# Fitting a helical minibinder to the YcgR PilZ domain

A lone tryptophan stands out among the phenylalanines, leucines and other largely nonpolar residues of this site on the PilZ domain of YcgR, the flagellar brake protein of Escherichia coli. All structures and binding outcomes here are computed predictions, not measurements.

Target sequence: QRRRYFRISAPLHPPYFCQTKLADNSTLRFRLYDLSLGGMGALLETAKPAELQEGMRFAQIEVNMGQWGVFHFDAQLISISERKVIDGKNETITTPRLSFRFLNVSPTVERQLQRIIFS

Starting binder, 77 residues: MSPREARRELRRRFRRILRRMLRAETPEEADRLTDEFDRVVEEFARRWGDDPRIYAMLLRGLFFLLTYLAAFRARHQ

Folding the sequences together gives this model.
């Protein structure tokens, strides 16, 4: 079992969005909910597609952090659950929550390392 | 400490750790650096949790460390 890492809750504003492709080539879009070195939590803001099942593996999930960059990673969907979140009107709502574990990091890793060193 | 000073300090701490990770030669070194990075993340998240810029830096830092760890594993297989 993996050691527990500190898990950061993502801010409500600005939201950071992620996307990936389903088998039918449609785009699944979800909001970053939390992050640690072991994995990522995300929220669907739409109904869960019937095709989405625990255990599915996704290549090149895109995380768009706007001016802070765009990142890609491979991940496995570990669980789908319901989460209560407080929206911008301070109301509790329930939305599907996805839990991913990281598998691989993007082939662009070497270029990102070079940018960190030279920046 | 002001938010600007905190951002400079966080960048300094992250850069130092990530540079060491690039040069790490053993899994034990990578593990120690990963633990150190995680402690810095926790420290700044607890102290500066309401600053959107600090949060963005922490999230970006986690993605960068994940990329370093992937590169490290590829080199040491």
């Amino acid at each position: 079992q993996r050691r527990r890492y500190f898990r950061i809750s993502a801010p409500l504003h600005p939201p950071y969005f992620c996307q990936t492709k389903l088998a039918d080539n449609s785009t699944l879009r979800f909001r970053l909910y939390d992050l640690s070195l072991g994995g990522m939590g995300a929220l669907l803001e739409t109904a869960k597609p019937a095709e989405l099942q625990e255990g599915m593996r996704f290549a090149q999930i895109e995380v768009n952090m706007g001016q802070w960059g765009v990142f890609h990673f491979d991940a496995q969907l570990i669980s789908i659950s319901e989460r209560k979140v407080i929206d911008g009107k301070n109301e509790t709502i329930t939305t599907p929550r996805l839990s991913f574990r990281f598998l691989n990091v993007s082939p662009t890793v070497e270029r990102q390392l070079q940018r960190i060193i030279f920046s | 400490m002001s938010p600007r000073e905190a951002r400079r300090e966080l960048r300094r701490r992250f850069r130092r750790i990530l540079r060491r990770m690039l040069r790490a030669e053993t899994p034990e070194e990578a593990d120690r650096l990963t633990d150190e990075f995680d402690r810095v993340v926790e420290e700044f998240a607890r102290r500066w949790g309401d600053d959107p810029r600090i949060y963005a830096m922490l999230l970006r830092g986690l993605f960068f460390l994940l990329t370093y760890l992937a590169a490290f594993r590829a080199r040491h297989q």

Binder helix 2 lies along the target loop carrying Y5, F6 and I8, while helix 3 covers the strands bearing L35, M65, W68, F71 and F73. Each round makes substitutions in the working design, the best binder so far, and is compared with it.

## The loop and the aromatic strands

Round 1. Binder D38 rests on target Y5 and hydrogen-bonds to the F6 backbone; binder W48 and A71 make no lasting contact. Do D38->E, W48->H and A71->L reduce the binder's hold?

Prediction: Yes, the computed hold is greatly reduced. No reliable pose emerges. The longer glutamate may disrupt the backbone bond, but its effect is not isolated.

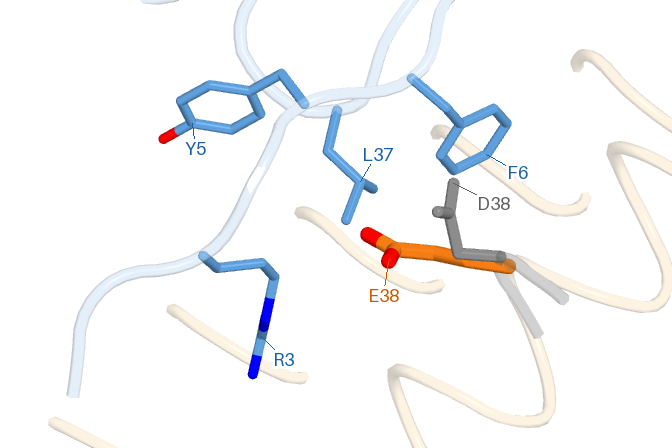
D38->E near target R3, Y5 and F6, with the old side chain gray, the new one orange and target residues blue. Throughout, dashed lines are the polar contacts of just the one model drawn; a bond that most other predictions lack is treated as absent in the text.

Round 2. Binder R60 touches target W68, L62 touches I8, L35 and L37, and F63 sits among L35, V63, M65, F71 and F73. Do R60->Q, L62->I and F63->A make the binder stickier?

Prediction: No, it models as about equally sticky. Binder A63 loses target L35, V63 and M65, while Q60 adds F71, I116 and a hydrogen bond to the W68 backbone, and I62 adds S36. Gains may offset losses.

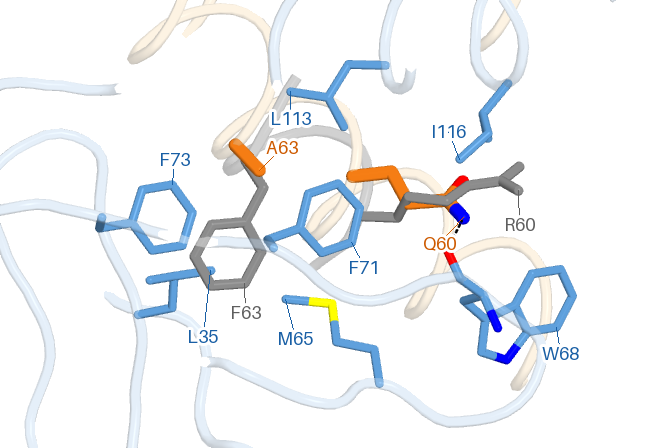
F63->A and R60->Q among target M65, W68, F71 and F73.

Round 3. Binder E42 lies against target F6. Should we worry that E42->Y might damage binding?

Prediction: Yes, binding is expected to worsen. Tyrosine still meets F6, but the binder shifts and loses contacts with target Y5, V105 and I116. Lost charge or added bulk could be responsible.

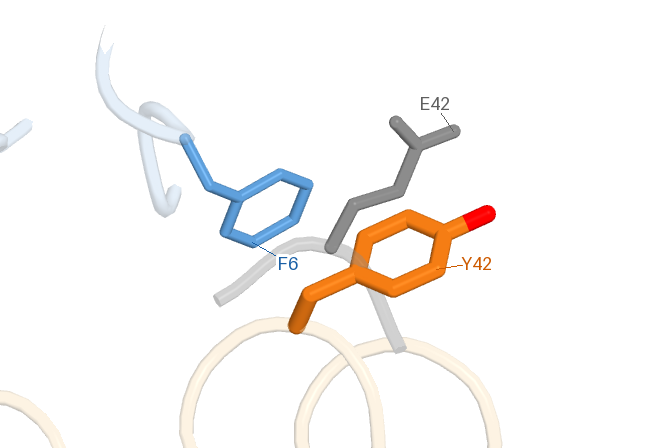
E42->Y beside target F6.

Round 4. Binder F64 contacts target F71 and I116, L66 contacts L37 and F102, and Y68 grazes L113. Do F64->E, L66->F and Y68->L raise binding?

Prediction: They don't; they lower modelled binding. Binder F66 trades target L37 for F73, L68 meets L113 and I117, and E64 only brushes L113. A carboxylate in nonpolar surroundings is a plausible cost, though any of the substitutions may contribute.

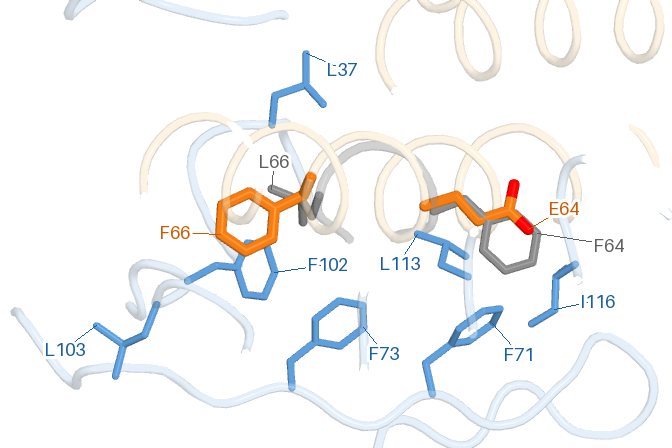
L66->F and F64->E near target L37, F71, F73, F102 and L113.

Round 5. Binder D38 engages target Y5 and the F6 backbone, L58 touches I8, and F64 touches F71 and I116. Are D38->F, L58->V and F64->Y harmful or helpful to the complex?

Prediction: Very harmful in the model, which cannot place the binder reliably. As in round 1, losing the aspartate's hydrogen bond is a possible but unproven cause.

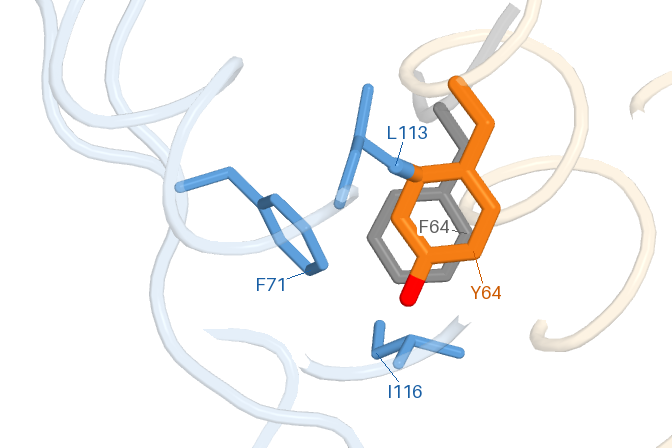
F64->Y beside target F71, L113 and I116.

## Opposite target F6

Round 6. Glutamine resembles binder E42, which leans on target F6, but has no charge. Does E42->Q loosen the hold?

Prediction: Yes, the expected hold is reduced. The F6 contact survives, but binder D35 loses its salt bridge to target R3. Since the shape hardly changes, charge probably matters.

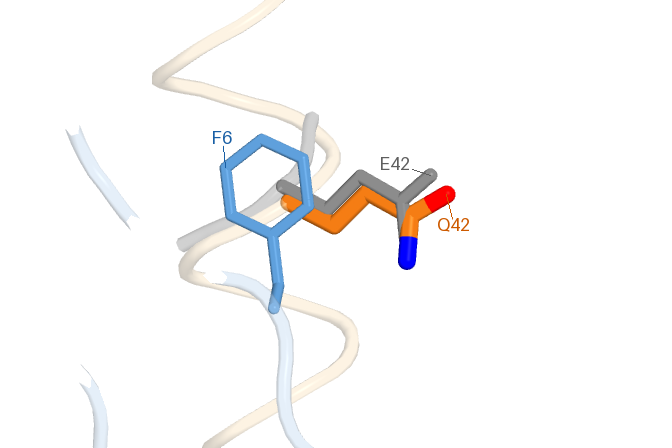
E42->Q next to target F6.

Round 7. Does E42->I, replacing the same glutamate against target F6 with a branched hydrocarbon, make the binder stickier?

Prediction: No, it is computed to be far less sticky, with no dependable pose. Tyrosine, glutamine and isoleucine all remove a negative charge that may complement the target's R2, R3 and R4, although E42 shows no direct salt bridge. The starting binder remains the working design.

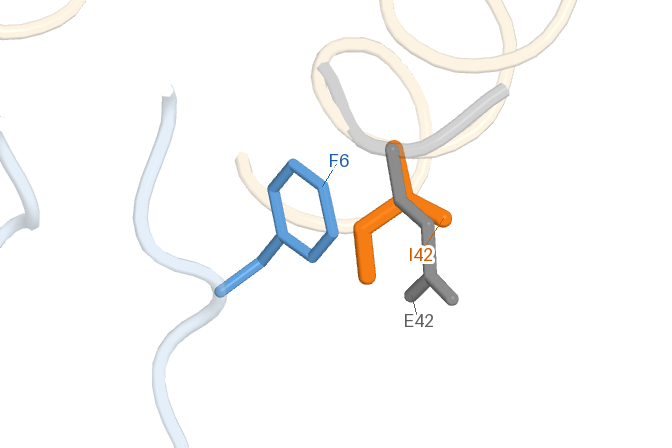
E42->I with target F6.

## Along helix 3

Round 8. Binder F64 sits against target F71 and I116. Is there reason to fear that F64->M hurts binding?

Prediction: No, it is expected to enhance binding, and it joins the working design. Methionine contacts target I117 instead, and binder R60 gains target M65. Unlike the glutamate and tyrosine tried here, it is both nonpolar and flexible, which may help the helix settle.

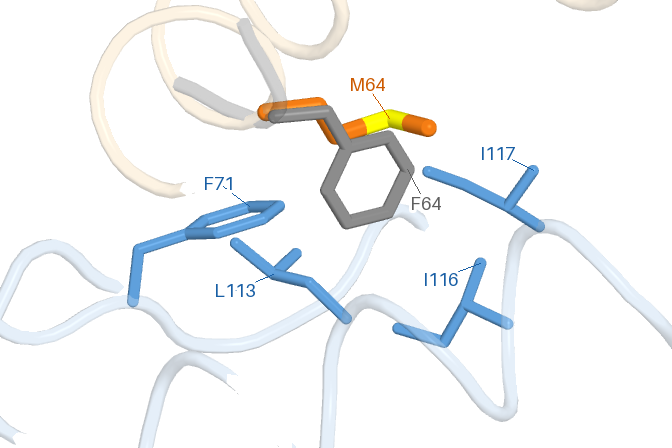
F64->M near target F71, I116 and I117.

Round 9. Binder T67 now touches target V109 and L113. Does T67->L raise binding?

Prediction: It does in the model, and is carried forward. Leucine reaches target F71, F73, Q112 and L113, probably burying more nonpolar surface than the small, polar threonine.

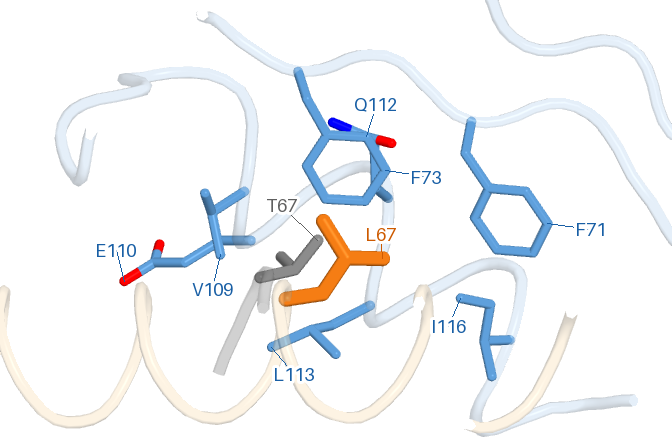
T67->L among target F71, F73, V109, Q112 and L113.

Round 10. Binder A45 touches target F6, Y55 spans I8 through P11 and hydrogen-bonds to the S9 backbone, and L67 has the contacts just described. Are A45->G, Y55->Q and L67->T harmful or helpful?

Prediction: Helpful, as computed, and all three enter the working design. Binder Q55 keeps the bond to target S9 and the P11 contact, while G45 and T67 only skim the target. Binder V41 and L59 gain target I8, and R46 gains F6. Smaller side chains may let the loop nestle differently, outweighing the reversal of round 9, but none can be credited alone.

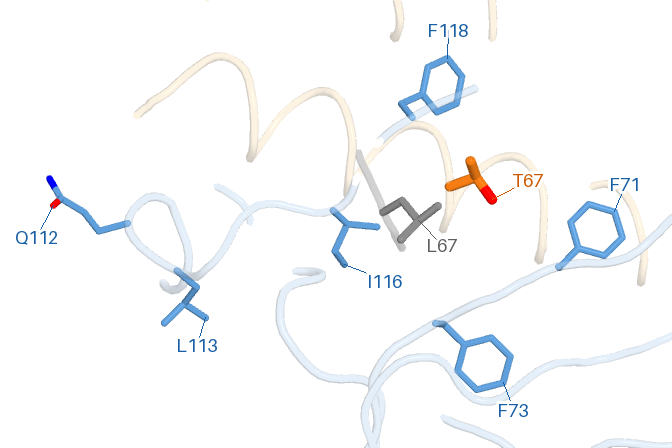
L67->T near target F71, F73, Q112 and L113.

## The hydrophobic center and its rim

Round 11. Binder R46 touches target F6, A56 touches W68, and H76 has no regular partner. Do R46->M, A56->I and H76->E reduce the hold?

Prediction: No, the modelled hold is essentially unaffected, and they are not kept. Binder M46 and I56 retain the same partners, and E76 forms a salt bridge with target R111. Binder L59 loses target Y16 and M65, perhaps cancelling any gain.

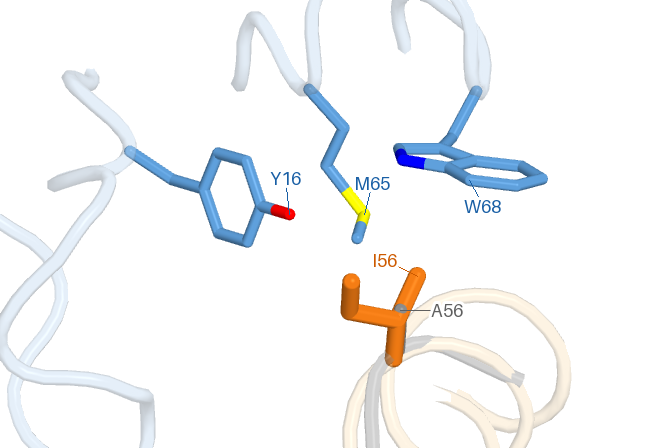
A56->I near target Y16, M65 and W68.

Round 12. Binder D38 engages target Y5 and F6, L59 nestles among I8, A10, Y16, L35 and M65, and F63 covers L32, L35, V63, M65, F71 and F73. Do D38->Y, L59->Y and F63->L make the binder stickier?

Prediction: No, it is expected to be much less sticky. Binder Y38 hydrogen-bonds to the target backbone at L37 instead of F6, Y59 bonds to it at I8, A10 and L35, and L63 loses L32 and V63. The new bonds may not repay the disturbed packing.

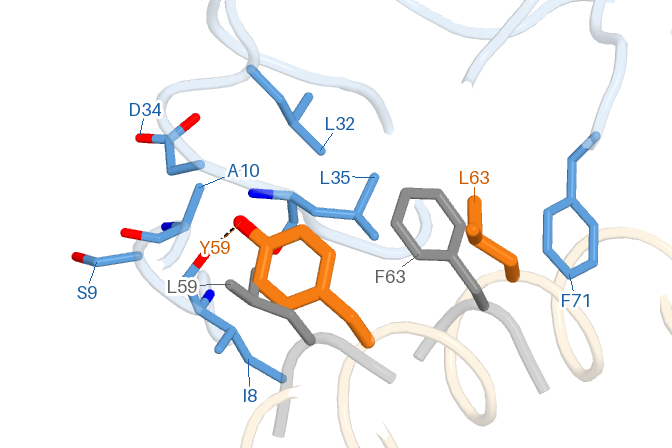
L59->Y and F63->L among target I8, A10, L32, L35 and F71.

Round 13. Binder A74 has no consistent target contact. Should adding a charge with A74->E worry us?

Prediction: No, it seems to leave computed binding alone, and is not retained. Glutamate just grazes target V105 and P107, probably staying mostly in water.

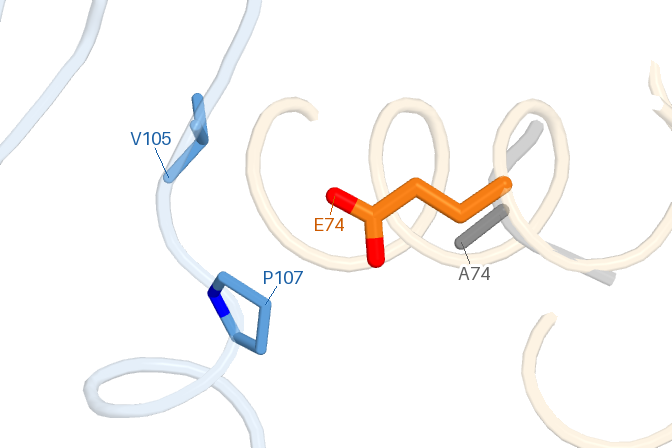
A74->E near target V105 and P107, with the old binder laid onto the new pose.

Round 14. Binder D35 brushes target Y5, Q55 bonds to the S9 backbone and touches P11, and L69 lacks a stable partner. Do D35->E, Q55->R and L69->Q raise binding?

Prediction: They don't; predicted binding is roughly flat, so the working design stands. Binder E35 forms a salt bridge with target R3, R55 keeps P11 but loses the S9 bond, and Q69 stays unengaged. One polar interaction may replace another.

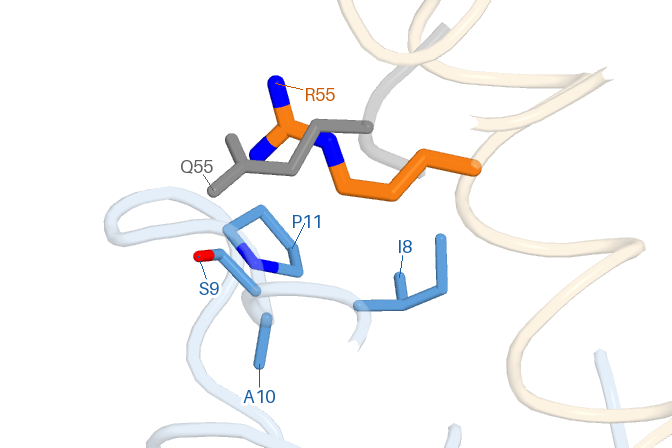
Q55->R beside target I8, S9, A10 and P11.

Round 15. Binder L59 fits among target I8, A10, Y16, L35 and M65. Is L59->Y alone harmful or helpful?

Prediction: Severely harmful in the model. Tyrosine keeps those neighbors and hydrogen-bonds to the target backbone at I8, S9, A10 and L35, so its contacts alone do not explain the loss. Binder M57 loses target W68 and binder R60 loses target M65, suggesting that the ring wedges the surfaces apart. This substitution could also account for round 12.

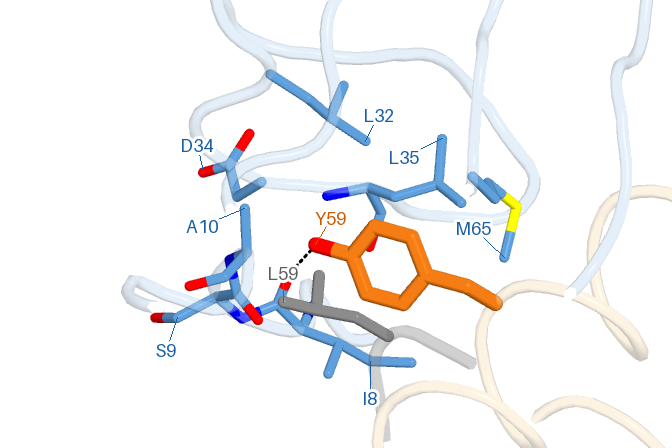
L59->Y among target I8, S9, A10, L35 and M65.

Round 16. Binder A56 rests on target W68. Does A56->I by itself weaken the hold?

Prediction: No, the expected hold is about the same, and alanine stays. Isoleucine also meets W68, but binder R53 and M57 lose it, so the larger side chain may simply displace its neighbors.

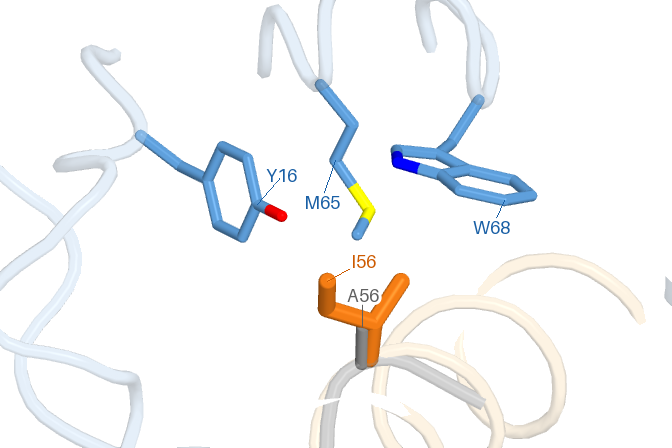
A56->I near target Y16, M65 and W68, with the old binder laid onto the new pose.

## The whole interface

The best design comes from round 10 and is predicted to bind far better than the start. It carries A45->G, Y55->Q and F64->M, with position 67 back at threonine.

Final sequence: MSPREARRELRRRFRRILRRMLRAETPEEADRLTDEFDRVVEEFGRRWGDDPRIQAMLLRGLFMLLTYLAAFRARHQ

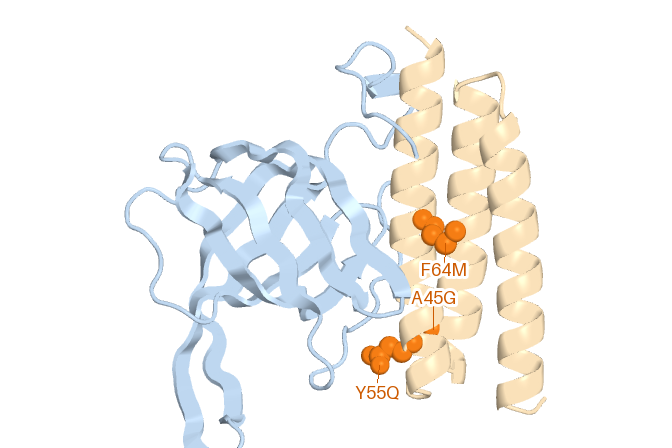
The final complex, with the target pale blue, the binder pale orange and side chains that differ from the start as orange spheres.

The predictions favor a nonpolar face on helix 3, where binder L59, L62, F63, L65 and L66 cover target L35, L37, M65, F71, F73 and F102. Binder position 59 prefers leucine to the bulkier tyrosine, whatever hydrogen bonds tyrosine adds. Methionine beats phenylalanine at 64, though it keeps no steady contact in the final model. Leucine at 67 helps in isolation but is not required, and enlarging A56 against target W68 brings no predicted gain.

Along the target loop, the predictions favor binder E42 beside F6, and the best design hydrogen-bonds to the target backbone through D38 and Q55. They argue against uncharged replacements at 42 and suggest caution at 38, where every variant fares far worse, although always alongside other substitutions. Extra charges at the rim show no clear benefit.